What makes an antibody Fv better against this TldD/PmbA family protein?

The target is a TldD/PmbA family protein from Hyphomicrobiales, possibly just one domain of it. The structures and the affinity outcomes below were all computed; nothing here was measured at the bench. The binder is an antibody Fv, and residues are numbered sequentially along each chain, not by an antibody scheme.

Target sequence: MDADRIVALVTAAGIELTDRRRSAKGDGWSLSFSNGTTVEVGDDGSARIAGKGARAVATLLDLPAASRGT

Starting design, VH then VL: VH: EVQLVESGGGVVQPGGSLRLSCAASGFTLSDYSMHWVRQAPGKGLEWVSVIYSITGSTYYADSVKGRFSISRDDSKNSLYLQMNSLRTEDTALYYCAKRLGPVSRGEIEALSGLGVWGQGTTVTVSS VL: QSVLTQPPSASGTPGQRVTISCSGSSSNIGDDFVNWYQQLPGTAPKLLIYSNNKRPSGVPDRFSGSKSGTSASLAISGLQSEDEADYYCAALDDNENLVFGGGTKLTVL

In the starting model, the Fv sat over target helix residues running from Arg5 to Ala13 and from Arg55 to Leu61, plus the loop from Asp62 to Ala66. VH Tyr52 lay against target Asp62, Leu63 and Pro64, while VH Tyr59 also covered Pro64. VH Arg99 formed a salt bridge with target Asp62 and hydrogen-bonded to the backbone of Thr59. Further along CDR-H3, VH Ile108 and Ala110 met the alanine-rich helix. On the other side, VL gathered around target Arg55: Asp94 made a salt bridge to it, several loop backbones hydrogen-bonded to it, and VL Phe33 packed on Ala56, Thr59 and Leu60. VL Glu96 reached Pro64 and the backbone of Ala65. This design was the first "current lead", and every mutant was compared with the lead of its moment.

The first mutant carried p.Tyr52Val/p.Tyr59His in VH. Its predicted affinity was far lower, so the starting design remained the current lead. Both tyrosines had rested on target Pro64, with Tyr52 also covering Asp62 and Leu63. The model gave no reliable placement for the mutant, so its new contacts can't be read. A likely reason is that valine and histidine offer less surface than tyrosine for covering this loop.

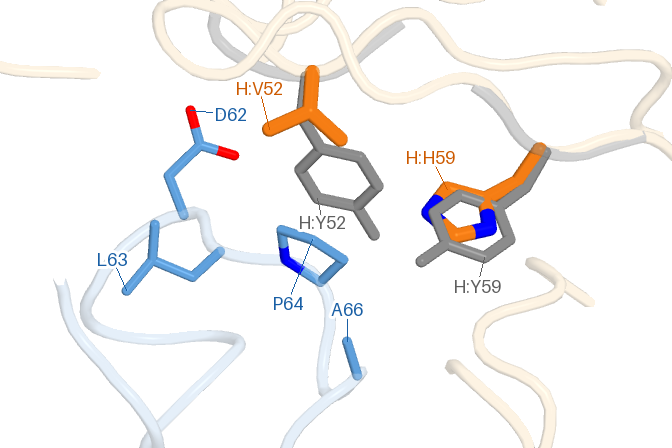
Close-up of VH p.Tyr52Val/p.Tyr59His, laid onto the earlier design's pose, with the old side chains in gray, the new ones in orange and target residues Asp62, Leu63, Pro64 and Ala66 in blue. These views use one predicted model apiece and draw its polar contacts as dashes; the description keeps to bonds found in a majority of the models.

Next came VH p.Tyr52Leu with VL p.Leu92Trp/p.Asp94Asn. This combination was computed to be strongly unfavorable, and the current lead stayed put. Tyr52 again lost its ring, VL Leu92 had been giving a backbone hydrogen bond to target Arg55, and Asp94 had been its salt-bridge partner. Asparagine has no charge to offer an arginine, which may have contributed, but the placement was again unreliable and the three substitutions can't be separated.

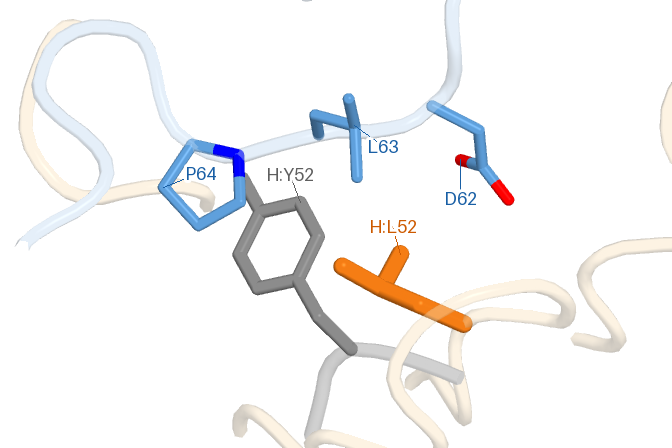
Close-up of VH p.Tyr52Leu with target residues Asp62, Leu63 and Pro64.

The following mutant stayed in VL: p.Ser27His/p.Asn28Gln/p.Asp93Tyr. Predicted affinity dropped sharply, and the lead did not change. All three original residues had used their backbones to hydrogen-bond target Arg55. A new side chain doesn't remove a backbone group, but larger ones may have disturbed how these loops sat. With no trustworthy pose for the mutant, that remains a guess.

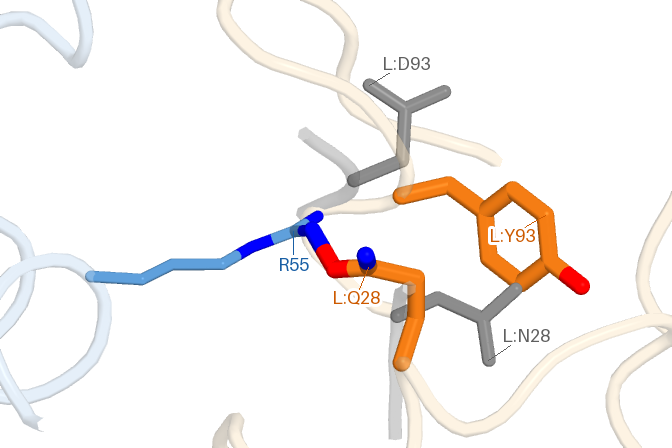
Close-up of VL p.Asp93Tyr and p.Asn28Gln with target residue Arg55.

Back in CDR-H3, VH p.Ala110Pro/p.Ser112Thr was tested. Predicted affinity was higher, and this mutant became the current lead. Ala110 had packed on target Ala13 only; Pro110 packed on both Ala12 and Ala13. Thr112 stayed at the edge of Thr59 and now also grazed Leu60. VH Thr55 lost its packing on Pro64, evidently a tolerable price. The extra nonpolar surface of proline against two alanines is a plausible reason, though the pair was only tested together.

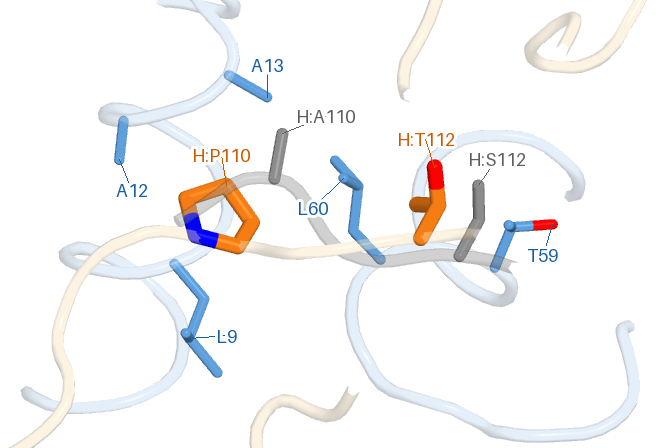
Close-up of VH p.Ala110Pro/p.Ser112Thr with target residues Leu9, Ala12, Ala13, Thr59 and Leu60.

On that background, VH p.Glu107Tyr/p.Ile108Met was combined with VL p.Asn28Glu. The result was computed to be unfavorable, and the lead was kept. Ile108 had packed on target Ala8, whereas Met108 only brushed Ala12. Tyr107 lost the faint contact Glu107 had with Arg5, and VL Glu28 no longer made the backbone hydrogen bond to Arg55. The loss of nonpolar packing at Ala8 may have mattered, but any of the three could be responsible.

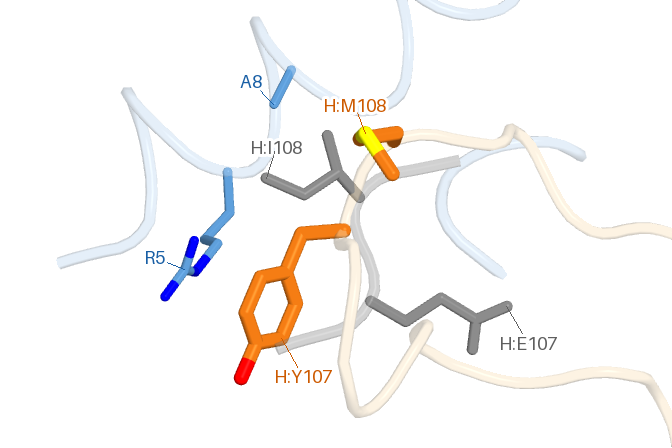
Close-up of VH p.Ile108Met and p.Glu107Tyr with target residues Arg5 and Ala8.

Then VH p.Ile54Asp was joined with VL p.Phe33Leu/p.Leu92Ile. Predicted affinity was higher again, and this became the current lead. VH Asp54 still packed on target Leu63. VL Leu33 kept Ala56 and Leu60 but gave up Thr59, while Ile92 now packed on Arg55, which Leu92 had only skimmed. Around them the contacts were rearranged: the salt bridge to Arg55 passed from VL Asp94 to VL Glu96, VH Ser33 gained a backbone hydrogen bond to Asp62, and VH Thr112 settled on Leu60. Stronger nonpolar contact from Ile92 may have helped, but no single substitution can be credited.

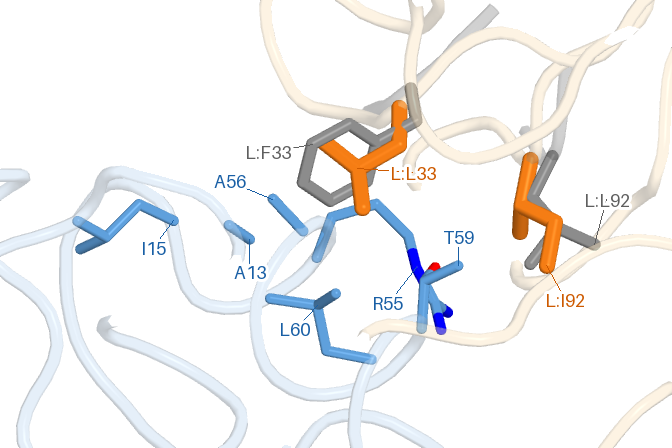
Close-up of VL p.Phe33Leu/p.Leu92Ile with target residues Ala13, Ile15, Arg55, Ala56, Thr59 and Leu60.

VH p.Ser57Asp/p.Pro102Ser followed. It was computed to be favorable and took over as the current lead. On paper this looks odd, because Pro102 had packed on target Leu9 and Leu61 and Ser102 touched nothing consistently. Its neighbor VH Val103, however, now packed on Met1 and Leu9, and VH Ser53 hydrogen-bonded to Asp62. In exchange, the Ser33 backbone hydrogen bond and the Asp54 packing on Leu63 were lost. Asp57 stayed at the fringe of Pro64, as Ser57 had. Perhaps the smaller serine left room for Val103 to take over the nonpolar contact.

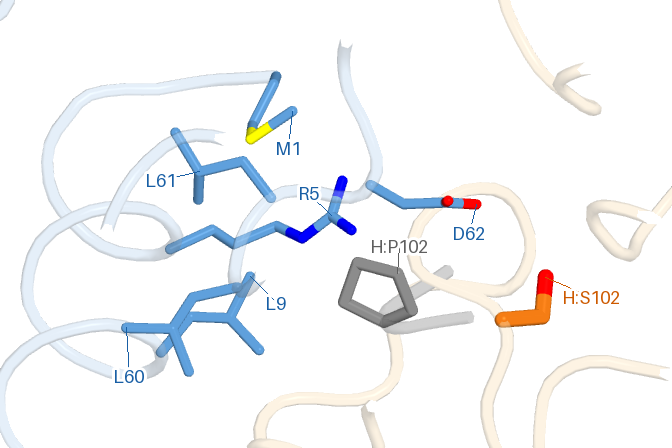
Close-up of VH p.Pro102Ser with target residues Met1, Arg5, Leu9, Leu60, Leu61 and Asp62.

A VL pair came next, p.Asp94Asn/p.Glu96Tyr. Predicted affinity was much lower, and the lead was unchanged. Glu96 had held a salt bridge with target Arg55, packed on Pro64 and hydrogen-bonded to the backbone of Ala65. Tyr96 packed on Pro64 and Ala65 but had no charge for Arg55. New backbone hydrogen bonds to Arg55 from VL Ser26, Ser27 and Asn28 did not make up for it, and Ile92 lost its packing there. The missing negative charge is the likeliest reason, since Asn94 made only marginal contact.

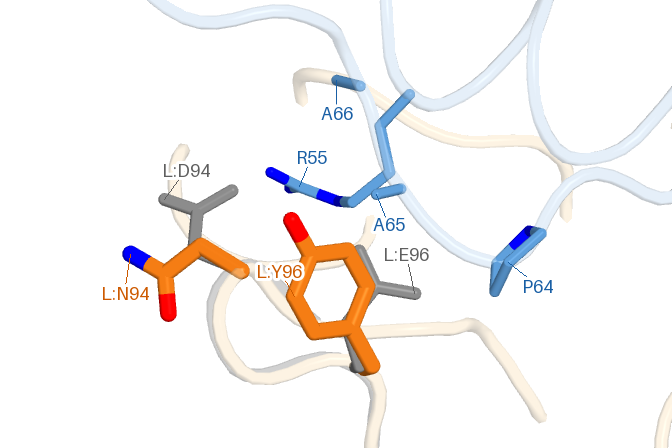
Close-up of VL p.Glu96Tyr/p.Asp94Asn with target residues Arg55, Pro64, Ala65 and Ala66.

VH p.Ile108Val plus VL p.Asn97Glu left predicted affinity essentially unchanged, so the current lead was retained. Val108 packed on target Ala8 just as Ile108 had; both are branched and nonpolar, which fits the flat result. VL residue 97 had no consistent contact before or after.

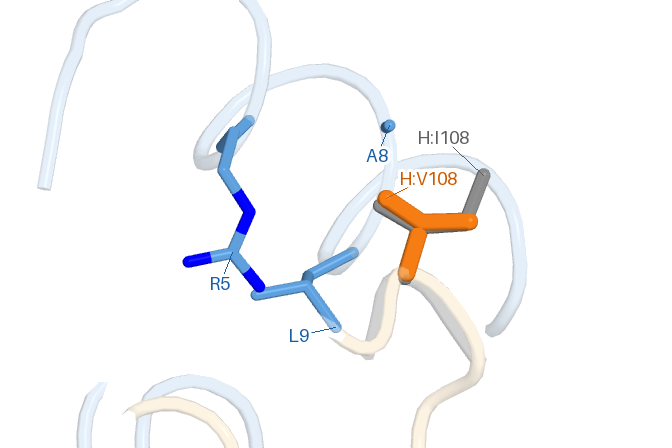
Close-up of VH p.Ile108Val with target residues Arg5, Ala8 and Leu9.

With VH p.Gly106Ser/p.Leu111Phe, predicted affinity was again about level, and the lead stayed. Gly106 had grazed target Arg5 and Ser106 did not; Phe111 just reached Leu60. Elsewhere there was a trade: Ser33 and Asp54 of VH regained contacts with Asp62 and Leu63, while Ser53 lost its hydrogen bond to Asp62 and Val103 lost Met1 and its backbone hydrogen bond to Arg5. Gains and losses may simply have offset each other.

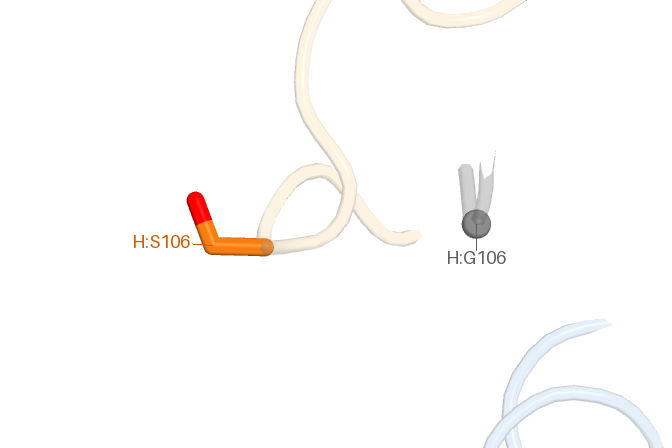
Close-up of VH p.Gly106Ser, with the old binder laid onto the new pose and no target residue near enough to be drawn.

Another mutant paired VH p.Pro110Tyr with VL p.Asp32Leu/p.Lys54Leu. It was computed to be strongly unfavorable, and the current lead survived. Pro110 had packed on target Ala12 and Ala13, VL Asp32 had packed on Arg55 and hydrogen-bonded to Thr59, and the VL Lys54 side chain had hydrogen-bonded to the backbone of Ala12. Leucine can't form side-chain hydrogen bonds, so two polar contacts were probably forfeited. The mutant had no dependable pose, and the part played by Tyr110 is unknown.

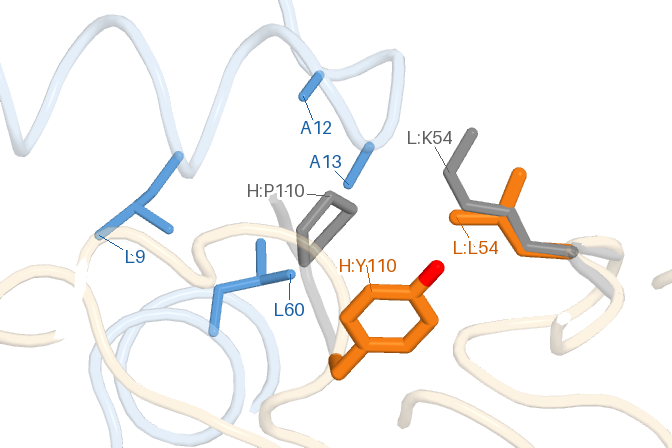
Close-up of VH p.Pro110Tyr and VL p.Lys54Leu, laid onto the earlier design's pose, with target residues Leu9, Ala12, Ala13 and Leu60.

For VH p.Thr112Asn with VL p.Asp93Ile, predicted affinity was far lower, and the lead was not replaced. Thr112 had packed on target Thr59 and Leu60; Asn112 kept only Thr59. VL residue 93 grazed Arg55 in both versions. The Glu96 salt bridge to Arg55 also disappeared, and VH Pro110 moved its packing from Ala13 to Leu60. Asparagine's more polar side chain may suit Leu60 less well, but the contacts don't show which substitution did the harm.

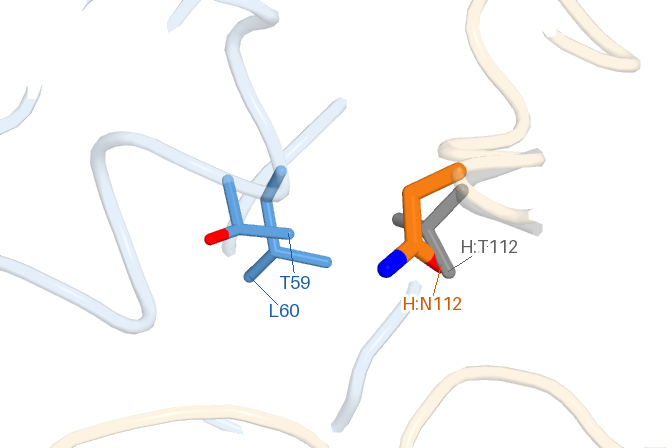
Close-up of VH p.Thr112Asn with target residues Thr59 and Leu60.

VH p.Asp57Trp/p.Tyr59Leu was then tried alongside VL p.Lys54Arg. Predicted affinity was lower, and the current lead held. Trp57 did pack on target Pro64, but Leu59 lost the contact Tyr59 had made there, and the VH Ser53 hydrogen bond to Asp62 was gone. VL Arg54 kept the hydrogen bond to the backbone of Ala12, as expected from another long, positively charged side chain. Trp57 apparently did not compensate for the other changes.

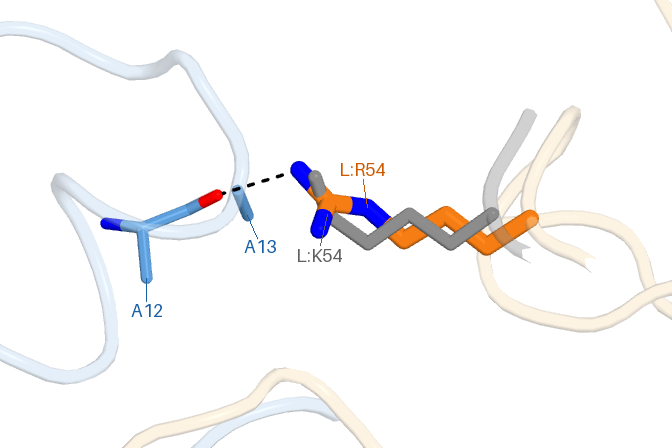
Close-up of VL p.Lys54Arg with target residues Ala12 and Ala13.

VH p.Glu107Asp was combined with VL p.Leu33Phe/p.Glu96Met. This was computed to be strongly unfavorable, leaving the lead as it was. Phe33 regained target Thr59 while keeping Ala56 and Leu60, and Asp107 behaved like Glu107. Met96 packed on Arg55, Pro64 and Ala65, yet it could supply neither the salt bridge nor the side-chain hydrogen bond. Loss of charge opposite Arg55 is again a reasonable inference, although Phe33 may have contributed.

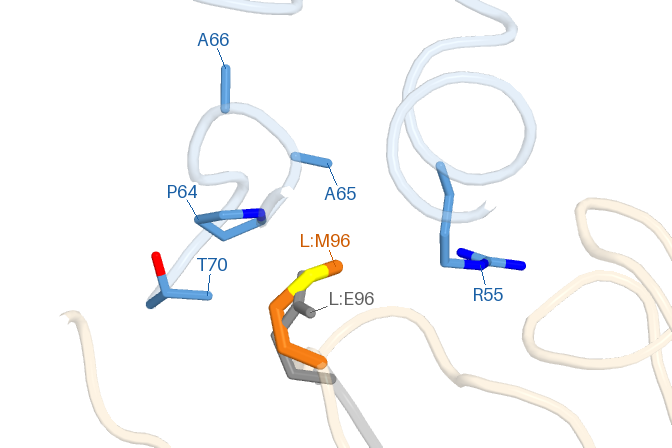
Close-up of VL p.Glu96Met with target residues Arg55, Pro64, Ala65, Ala66 and Thr70.

VH p.Arg99Gly/p.Leu100Glu addressed the other charged contact. Predicted affinity was much lower, and the current lead remained. Arg99 had made a salt bridge with target Asp62 and hydrogen-bonded to the backbones of Thr59 and Leu60; Leu100 had no consistent contact. Glycine has no side chain to do any of this, which probably explains much of the drop, though Glu100 came along and the pose was unreliable.

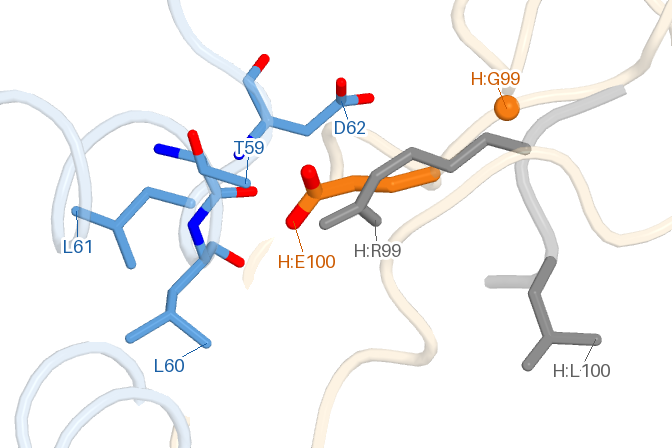
Close-up of VH p.Arg99Gly/p.Leu100Glu, laid onto the earlier design's pose, with target residues Thr59, Leu60, Leu61 and Asp62.

VH p.Gly106Asp was tested with VL p.Asp94Arg/p.Glu96Gln. Predicted affinity was far lower, and the lead was kept. Gln96 still packed on target Pro64 and Ala65 but lost the salt bridge to Arg55 and the hydrogen bond to the backbone of Ala65. Arg94 packed on Arg55, placing two positive charges close together. Either charge change could have hurt; Asp106 made no consistent contact.

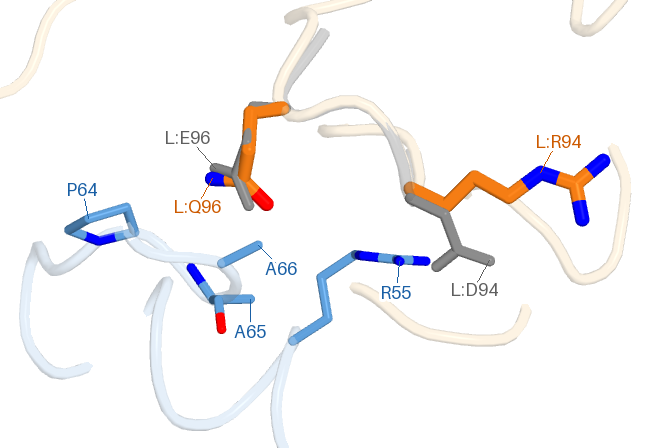
Close-up of VL p.Glu96Gln/p.Asp94Arg with target residues Arg55, Pro64, Ala65 and Ala66.

The overall best was therefore the mutant that introduced VH p.Ser57Asp/p.Pro102Ser, on top of the earlier VH p.Ala110Pro/p.Ser112Thr/p.Ile54Asp and VL p.Phe33Leu/p.Leu92Ile. Its predicted affinity was far higher than the starting design's, and its modelled interface carried moderate confidence.

Best design, VH then VL: VH: EVQLVESGGGVVQPGGSLRLSCAASGFTLSDYSMHWVRQAPGKGLEWVSVIYSDTGDTYYADSVKGRFSISRDDSKNSLYLQMNSLRTEDTALYYCAKRLGSVSRGEIEPLTGLGVWGQGTTVTVSS VL: QSVLTQPPSASGTPGQRVTISCSGSSSNIGDDLVNWYQQLPGTAPKLLIYSNNKRPSGVPDRFSGSKSGTSASLAISGLQSEDEADYYCAAIDDNENLVFGGGTKLTVL

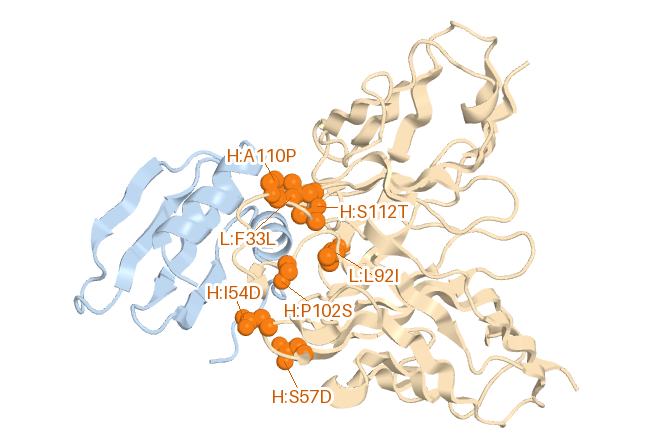
The whole final complex, with the target in pale blue, the binder in pale orange and the side chains that differ from the start as orange spheres.

So what does this target want? The predictions favored opposite charges at two places: VL Glu96 facing target Arg55, and VH Arg99 facing Asp62. Tyrosine, methionine and glutamine at VL 96 all came with large drops, always in company. Around Pro64, they favored keeping tyrosine at VH 52 and 59; the smaller or less aromatic replacements tried there all belonged to losing mutants. Against the alanine-rich helix, they favored compact nonpolar side chains: proline at VH 110, and isoleucine or valine at VH 108. Threonine at VH 112 suited the Thr59 and Leu60 patch, and leucine at VL 33 with isoleucine at VL 92 belonged to a winning combination. At VL 54, a long side chain able to hydrogen-bond to Ala12 looked sensible. What to avoid is uncharged residues at VL 96, loss of the arginine at VH 99, and, more tentatively, added positive charge beside Arg55 or replacement of VL Asp93. Most substitutions traveled in groups, so these are leads to test one at a time.